The binder covered a broad, largely hydrophobic surface on a carbohydrate kinase from Pseudomonadota, where the edge of a β-sheet lies beside a group of helices. Aromatic and aliphatic side chains line this surface, and charged ones, mostly lysine and arginine, border it. The binder, a 63-residue miniprotein, laid its first strand along the target's sheet and rested its two helices against the target's helices.

Target sequence: MPRDAADQNEQYYPQIVERFYQLGILPDWWKLPPLSPDRWREISQHIEHYDPECRGILILGLDAPESELKSGFAAAADMPWVKGFAVGRTIFGEPSRQWLGGQLNDEQLIATVKQKYRMLIDYWREYRPAR

Starting binder sequence: SRRRRKLERIRRRRQYVFLFDGRLVLIMDSAKGDGKVKEQVFTDPEPFARQLVEFIKAELAKN

Co-folded model of the target and the binder:
């Protein structure tokens, strides 16, 4: 199982967060890739110790496939400091190309963007039931 | 072409959507390059999507 390399890469992030705090850097938001629950707990402990006024953590989507985002949202479901996700190109990259090329009009672009955001919100809420 | 370069510039700017206290929040890097972040709260994806489309159109219209 090739999980060992991914675990080694992700263990780096709690050390980065702690080091920023030791240097006196207090971000409003931590923007971090999908991480395992143990890494989220370690980072949460650093936030609580160094900067309890932090607004929270956003999971970065970058260019990750939707299935990776869904599993990352699940892994963070029980982590109160993880507040949401940050995506851009996953949502509007291809639709805006199609719009610029004339394949979509304004309303079609709006509908496509709306559907993509709704899908990600549904993934997020699947593990965090609320209203 | 010039249109492709504009589109690539738009695609490189970070657009964030997150849920905060059950609300949909759009965060965008400022187009003015002043280091500021725009934050706007929505309860429904349709007005959010309309605002995002207007942002894209405005960015494509620049120089």
């Amino acid at each position: 199982m090739p999980r060992d390399a991914a675990d080694q890469n992700e263990q780096y992030y709690p050390q980065i967060v702690e080091r920023f705090y030791q240097l006196g850097i207090l971000p409003d938001w931590w923007k971090l890739p999908p991480l395992s629950p143990d890494r989220w707990r370690e980072i949460s402990q650093h936030i609580e110790h160094y900067d309890p006024e932090c607004r929270g953590i956003l999971i970065l989507g970058l260019d990750a496939p939707e299935s990776e985002l869904k599993s990352g949202f699940a892994a963070a479901a029980d982590m109160p400091w993880v507040k949401g996700f940050a995506v851009g190109r996953t949502i509007f990259g291809e639709p805006s190309r199609q719009w610029l090329g004339g394949q979509l009009n304004d309303e079609q672009l709006i509908a496509t963007v709306k559907q993509k955001y709704r899908m990600l919100i549904d993934y997020w809420r699947e593990y965090r039931p609320a209203r | 072409s010039r249109r492709r370069r504009k589109l690539e510039r738009i695609r490189r700017r970070r657009q964030y959507v997150f849920l905060f206290d059950g609300r949909l929040v759009l965060i965008m890097d400022s187009a003015k390059g002043d280091g500021k972040v725009k934050e706007q709260v929505f309860t429904d994806p349709e007005p959010f999507a309309r605002q995002l489309v207007e942002f894209i159109k405005a960015e494509l219209a620049k120089n």

All structures, and all judgements of whether binding rose, fell or held steady, were computed rather than measured. Each round made one or more substitutions in the best design so far, called the parent, and compared the result with it.

## Round 1: R11→L

The substitution R11→L, in the binder's first helix, greatly increased predicted affinity, and the variant became the parent. The arginine had sat close to target R97, putting two positive charges together. Leucine instead packed against target R89, F92 and S96. Binder E8 also formed a salt bridge with target R97, and binder F18 gained a backbone hydrogen bond with target F85, although binder F20 stopped packing against target K83. The gain probably came from both relieving repulsion and covering a nonpolar patch.

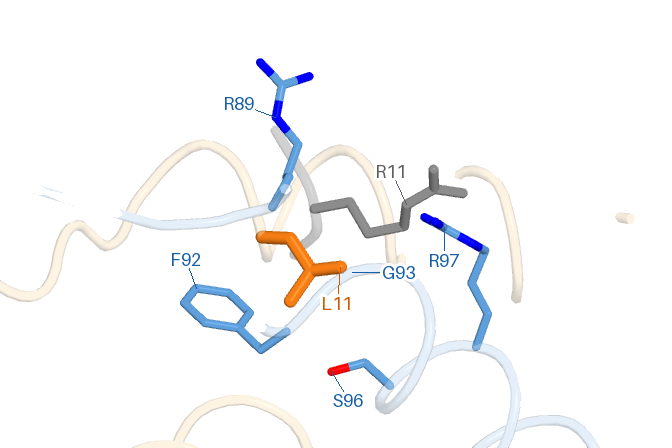
R11→L beside target R89, F92, S96 and R97, with the old side chain in gray, the new one in orange and target residues in blue. Each close-up shows one of several predicted models, with close polar atoms joined by dashes; some don't hold up in repeat predictions, and the text doesn't count them.

## Round 2: R14→L and F20→E

Together, R14→L in the first strand and F20→E in the following loop made a far better predicted binder, and both were carried forward. Binder R14 had made no steady contact, and leucine only grazed target G88. Glutamate at position 20 kept the backbone pairing with target K83, packed against target K83 and W124, and hydrogen-bonded through its backbone to target R131.

Between the two sites, binder Y16 came to rest on target V87, and the backbones of binder V17 and F18 gained hydrogen bonds to target Y117. Both substitutions made the binder less positive, which may suit a site bordered by basic residues, but neither was tested alone.

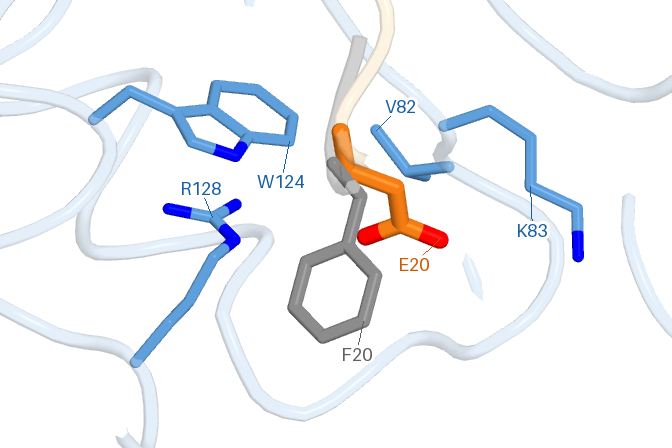
F20→E with target V82, K83, W124 and R128.

## Round 3: E8→D

Predicted affinity was about the same after E8→D in the first helix, so the parent stayed. Aspartate is one methylene shorter than glutamate but still formed the salt bridge with target R97. The long, flexible arginine could apparently reach either acid.

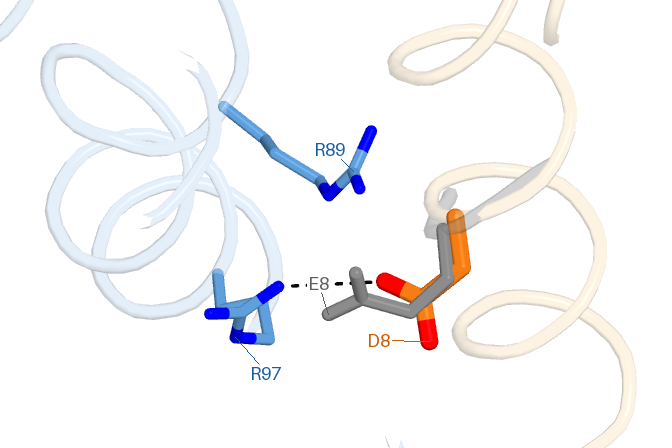
E8→D next to target R89 and R97.

## Round 4: Q15→E

The first-strand variant Q15→E matched the parent in silico and was not kept. Glutamine had hydrogen-bonded to target K31, whereas glutamate formed a salt bridge with that lysine and packed against it and target A86. A charged group costs more to withdraw from water than a neutral one, which may have offset the added attraction.

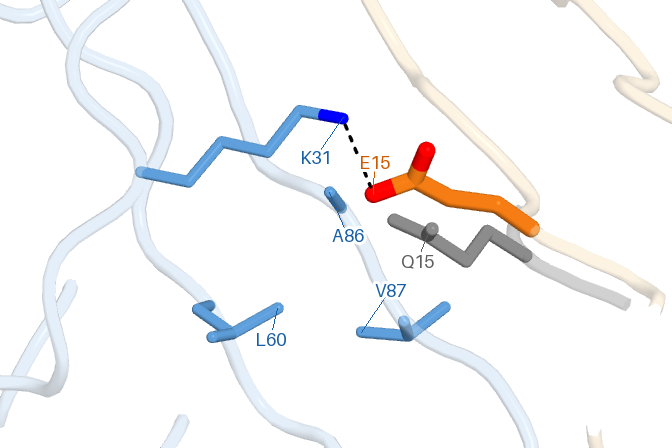
Q15→E among target K31, L60, A86 and V87.

## Round 5: Y16→L

With Y16→L in the first strand, the design outperformed the parent in silico and replaced it. Both residues paired with the backbone of target V87, but tyrosine had packed against target V87 and F92, while leucine lay against target F92 and Y117. This mostly hydrophobic spot plausibly preferred a side chain with no polar group. Elsewhere, binder E20 gained a salt bridge with target R128 and binder L11 recovered a contact with target R89 lost in round 2, while binder A49 lost touch with target I110.

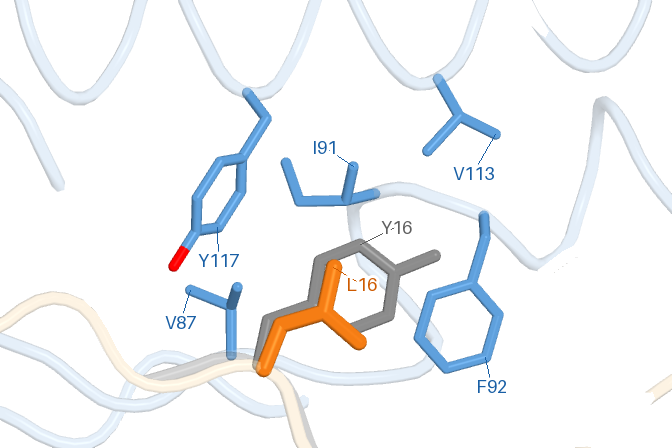
Y16→L with target V87, I91, F92, V113 and Y117.

## Round 6: R4→G

R4→G, near the start of the first helix, left predicted affinity essentially unchanged and was set aside. Arginine had packed against target R97 despite their like charges, and glycine only brushed target L100. Any relief of repulsion may have been cancelled by lost packing and by glycine's poor tendency to form helices.

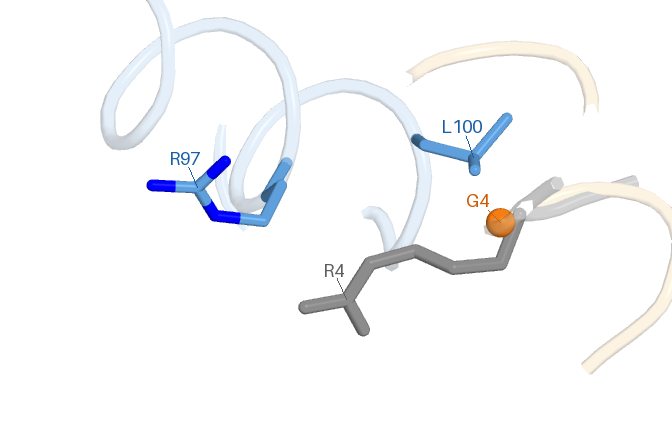
R4→G near target R97 and L100.

## Round 7: R50→K

R50→K in the second helix gave a comparable predicted binder, and the parent was retained. Lysine packed against target I110 as arginine had, but did not keep the salt bridge with target E107. Neighboring binder A49 regained contact with target I110. The result suggested that this salt bridge contributed little.

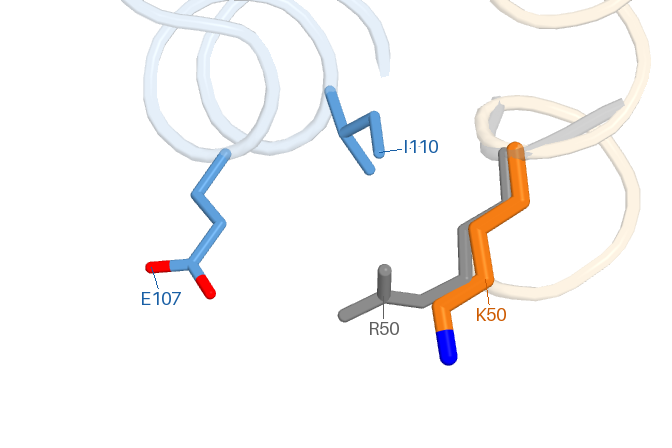
R50→K beside target E107 and I110.

## Round 8: L19→Y and L24→V

The pair L19→Y and L24→V, in the first and second strands, performed like the parent in silico, and neither was adopted. Tyrosine kept leucine's contact with target W29 and also reached target L58, while valine at position 24 stayed against target Y117. Binder Q15 and F18 gained packing, but binder L11 and L14 lost contact with target F92, and binder Q15 lost its hydrogen bond to target K31. Contacts seemed to be redistributed without net benefit, though opposing effects of the two substitutions could not be excluded.

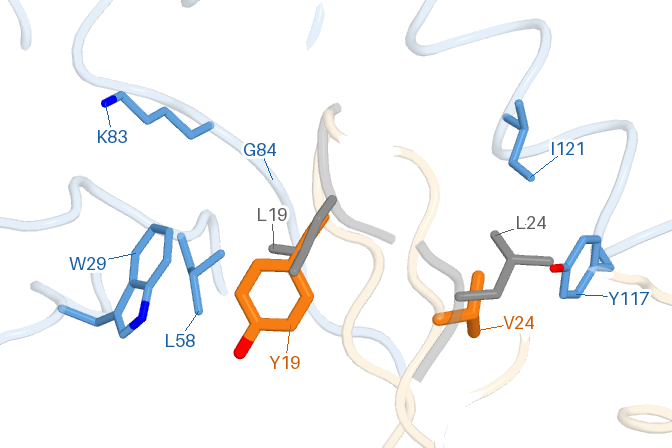
L19→Y and L24→V with target W29, L58, Y117 and I121.

## Round 9: F48→A

Predicted affinity increased with F48→A in the second helix, and this design became the parent. Phenylalanine had packed against target Y117, which alanine hardly reached. Other binder residues gained contacts, however: P45 with target Y117, L24 with target I121, and F18 with target R125. Lost were the hydrogen bond from the binder F18 backbone to target Y117, the salt bridge from binder E46 to target K114, and the packing of binder L52 against target V113.

One interpretation is that the bulky ring had kept its neighbors from settling onto the target helix. A side chain can touch the target and still hinder the overall fit.

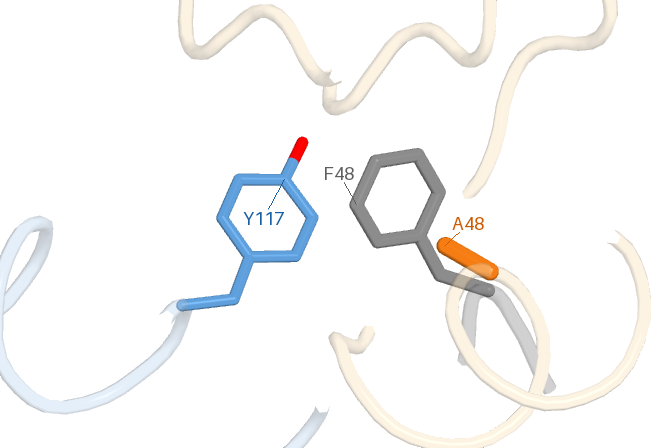
F48→A next to target Y117.

## Round 10: D44→E

D44→E, in the loop before the second helix, made no appreciable difference to predicted affinity and was not kept. Both acids formed a salt bridge with target R118. Since aspartate already reached its partner, the extra length apparently had nothing to add.

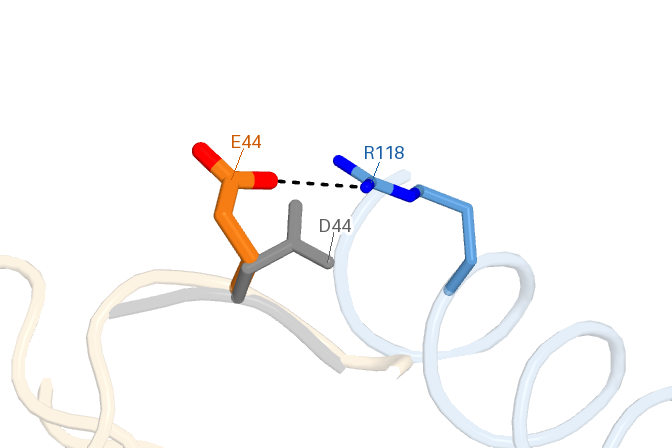
D44→E beside target R118.

## Round 11: V17→A

The V17→A variant was about as good a predicted binder as the parent, which stayed in place. At this first-strand position, alanine kept the contact with target A86 and the backbone hydrogen bond to target Y117, but no longer reached target L58. Binder L19 picked up that contact, perhaps compensating. Binder Q15 also lost its hydrogen bond to target K31, and binder A49 its contact with target I110, at no evident cost.

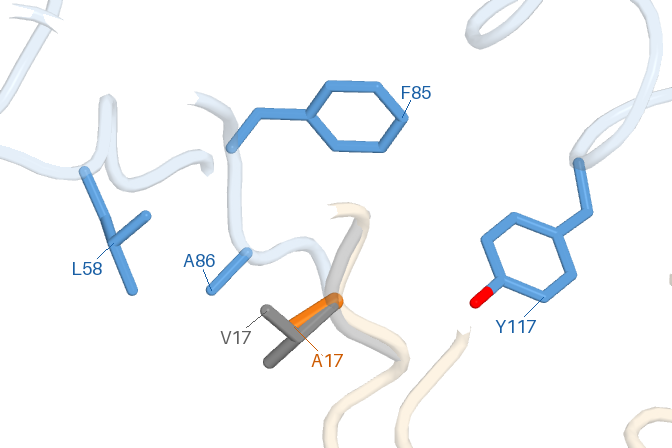
V17→A among target L58, F85, A86 and Y117.

## Round 12: L16→I

Predicted affinity held steady with L16→I, so leucine remained. Isoleucine preserved the strand's backbone pairing with target V87 and the packing against target I91, F92 and Y117, and it added packing against target V87. The pocket appeared to accept either branching pattern in a nonpolar side chain of this size.

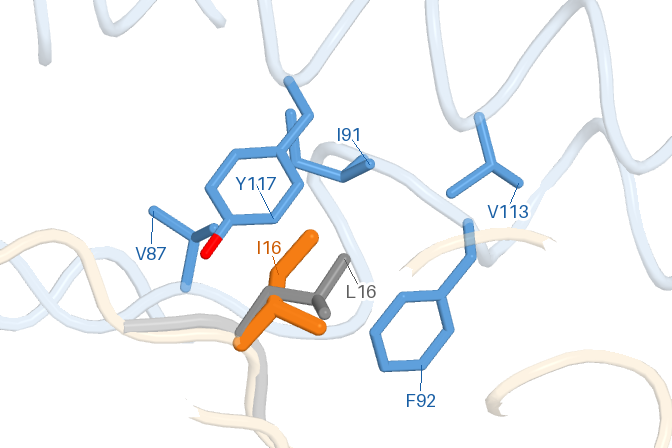
L16→I with target V87, I91, F92, V113 and Y117.

## Round 13: E46→L

E46→L, early in the second helix, was level with the parent in silico and was set aside. Both side chains packed against target K114. The glutamate's salt bridge to that lysine had already disappeared in round 9, which may explain why removing the charge cost nothing noticeable.

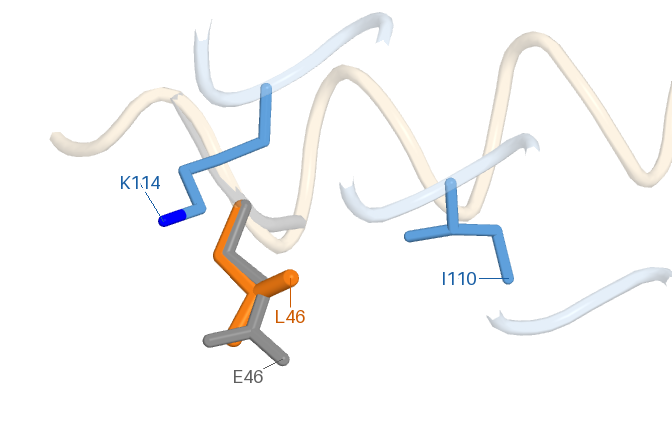
E46→L near target I110 and K114.

## Round 14: L16→F

L16→F produced neither a better nor a poorer predicted binder, and the parent was unchanged. Phenylalanine retained leucine's contacts and extended to target V113, while binder Q15 gained packing against target A86. Since an aromatic ring was tolerated here, tyrosine's earlier disadvantage may have come from its hydroxyl group more than its bulk. That comparison was indirect, because the two rings were tested in different backgrounds.

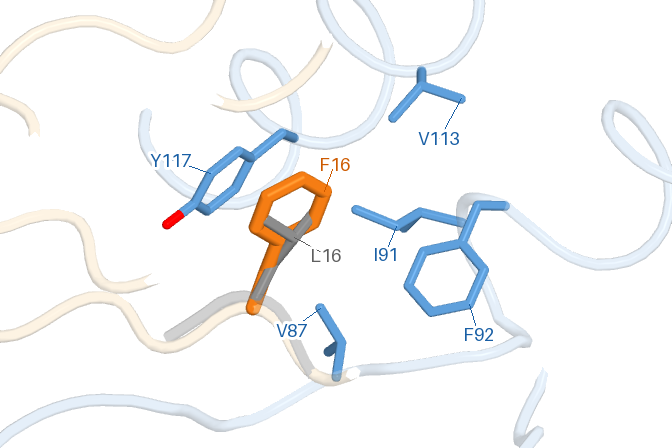
L16→F among target V87, I91, F92, V113 and Y117.

## Round 15: E20→D

The loop substitution E20→D left predicted affinity much as it was and was not adopted. Aspartate kept the backbone pairing with target K83 and the packing against target K83 and W124. It exchanged the salt bridge with target R128 for a hydrogen bond to target W124, possibly an even trade. Binder R23 also came near the like-charged target R55 without an obvious penalty.

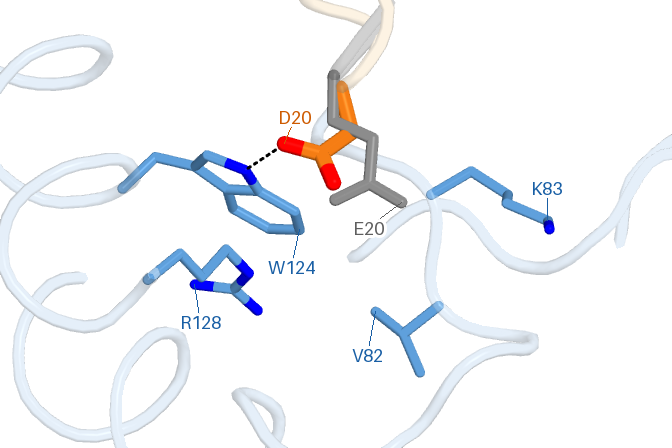
E20→D beside target V82, K83, W124 and R128.

## Round 16: E20→Q and R50→V

Combining E20→Q in the loop with R50→V in the second helix gave a similar predicted binder, and the parent stood. Glutamine held on to target K83 and W124 but lost the salt bridge with target R128. Valine still packed against target I110 but could not form one with target E107. Packing and backbone pairing therefore seemed to matter more than charge at these positions, although the substitutions were judged only as a pair.

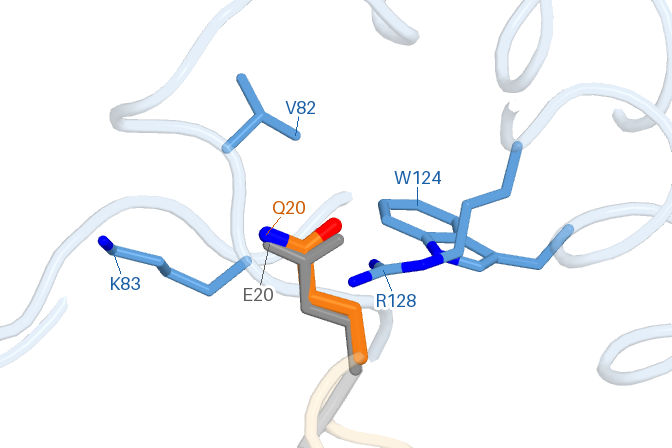
E20→Q with target V82, K83, W124 and R128.

## Round 17: E20→D and L24→Q

A design carrying E20→D and L24→Q was on a par with the parent in silico and was not carried forward. This time aspartate made both the hydrogen bond to target W124 and the salt bridge with target R128. In the second strand, glutamine packed against target Y117 and I121 as leucine had, presumably through its methylene groups. Binder P45 lost contact with target K114, and binder A49 with target I110, which may have offset the added hydrogen bond.

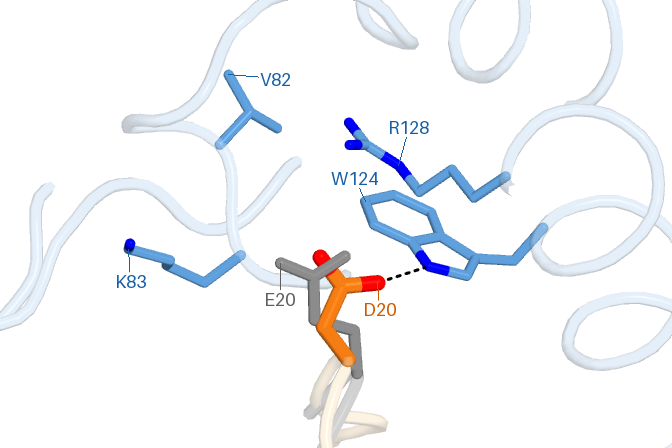
E20→D near target V82, K83, W124 and R128.

## Round 18: L24→M and P47→A

Predicted affinity scarcely moved with L24→M and P47→A, so neither was kept. Methionine, flexible and nonpolar, covered target Y117 and I121 as leucine had. Binder position 47, in the second helix, had no lasting contact as either proline or alanine. Nearby, binder E46 regained its salt bridge with target K114, while binder D44 lost its own with target R118 and binder P45 and A49 lost some packing. The start of this helix seemed able to rearrange at little cost.

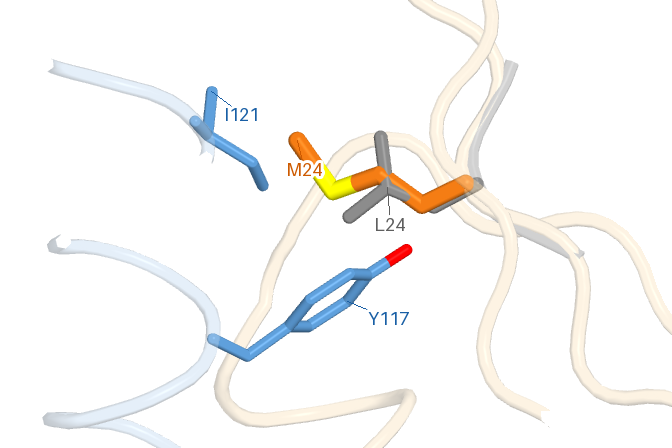
L24→M next to target Y117 and I121.

## Round 19: R50→M

R50→M in the second helix matched the parent in silico and was not adopted. Methionine gave up the salt bridge with target E107 and kept the packing against target I110. As with lysine and valine, a hydrocarbon surface against that isoleucine appeared to be enough.

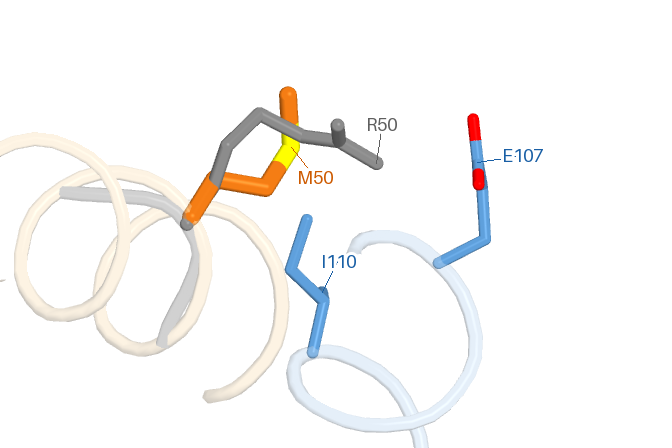
R50→M beside target E107 and I110.

## The resulting design

The best design was the parent established in round 9, carrying R11→L, R14→L, Y16→L, F20→E and F48→A. It was a far better predicted binder than the starting design, and its interface was modelled with confidence.

Final binder sequence: SRRRRKLERILRRLQLVFLEDGRLVLIMDSAKGDGKVKEQVFTDPEPAARQLVEFIKAELAKN

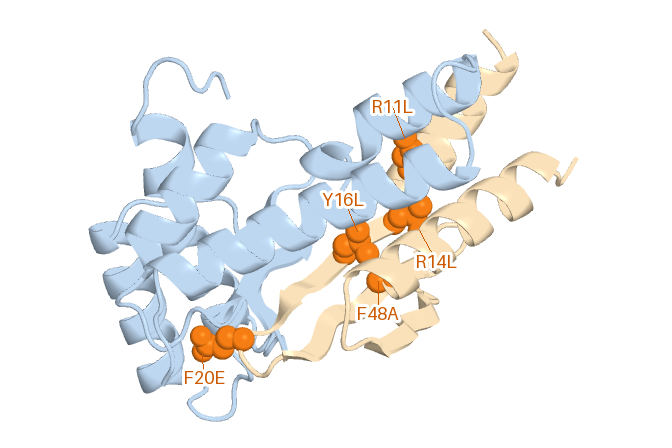
The whole final complex, with the target in pale blue, the binder in pale orange and the side chains that differ from the start as orange spheres.

## What this target wants from a binder

The predictions favored a strand paired with the edge of the target's sheet, with the backbones of binder positions 16, 18 and 20 bonded to target V87, F85 and K83. Position 16 did best with a nonpolar side chain against target I91, F92 and Y117, and leucine, isoleucine and phenylalanine served about equally. Leucine was strongly favored over arginine at binder position 11, against target F92 and S96. Binder L14 and E20 were favored as a pair, with aspartate or glutamine also tolerated at position 20. At binder position 48, a small alanine was preferred to phenylalanine.

Hydrophobic contacts surrounded these positions. Binder F18 lay against target F85, I121 and W124, binder L7 against target L100, and binder A49, L52, V53, I56 and L60 across target F92, W99, L109, I110 and V113. These binder residues were never varied, so their importance was inferred from the modelled structure alone.

The predictions argued against a positive charge at binder position 11 beside target R97, a tyrosine at position 16 and a bulky ring at position 48. Adding, resizing or removing salt bridges around the border made little difference. Overall, they favored backbone pairing supported by nonpolar side chains sized to fit the target's surface.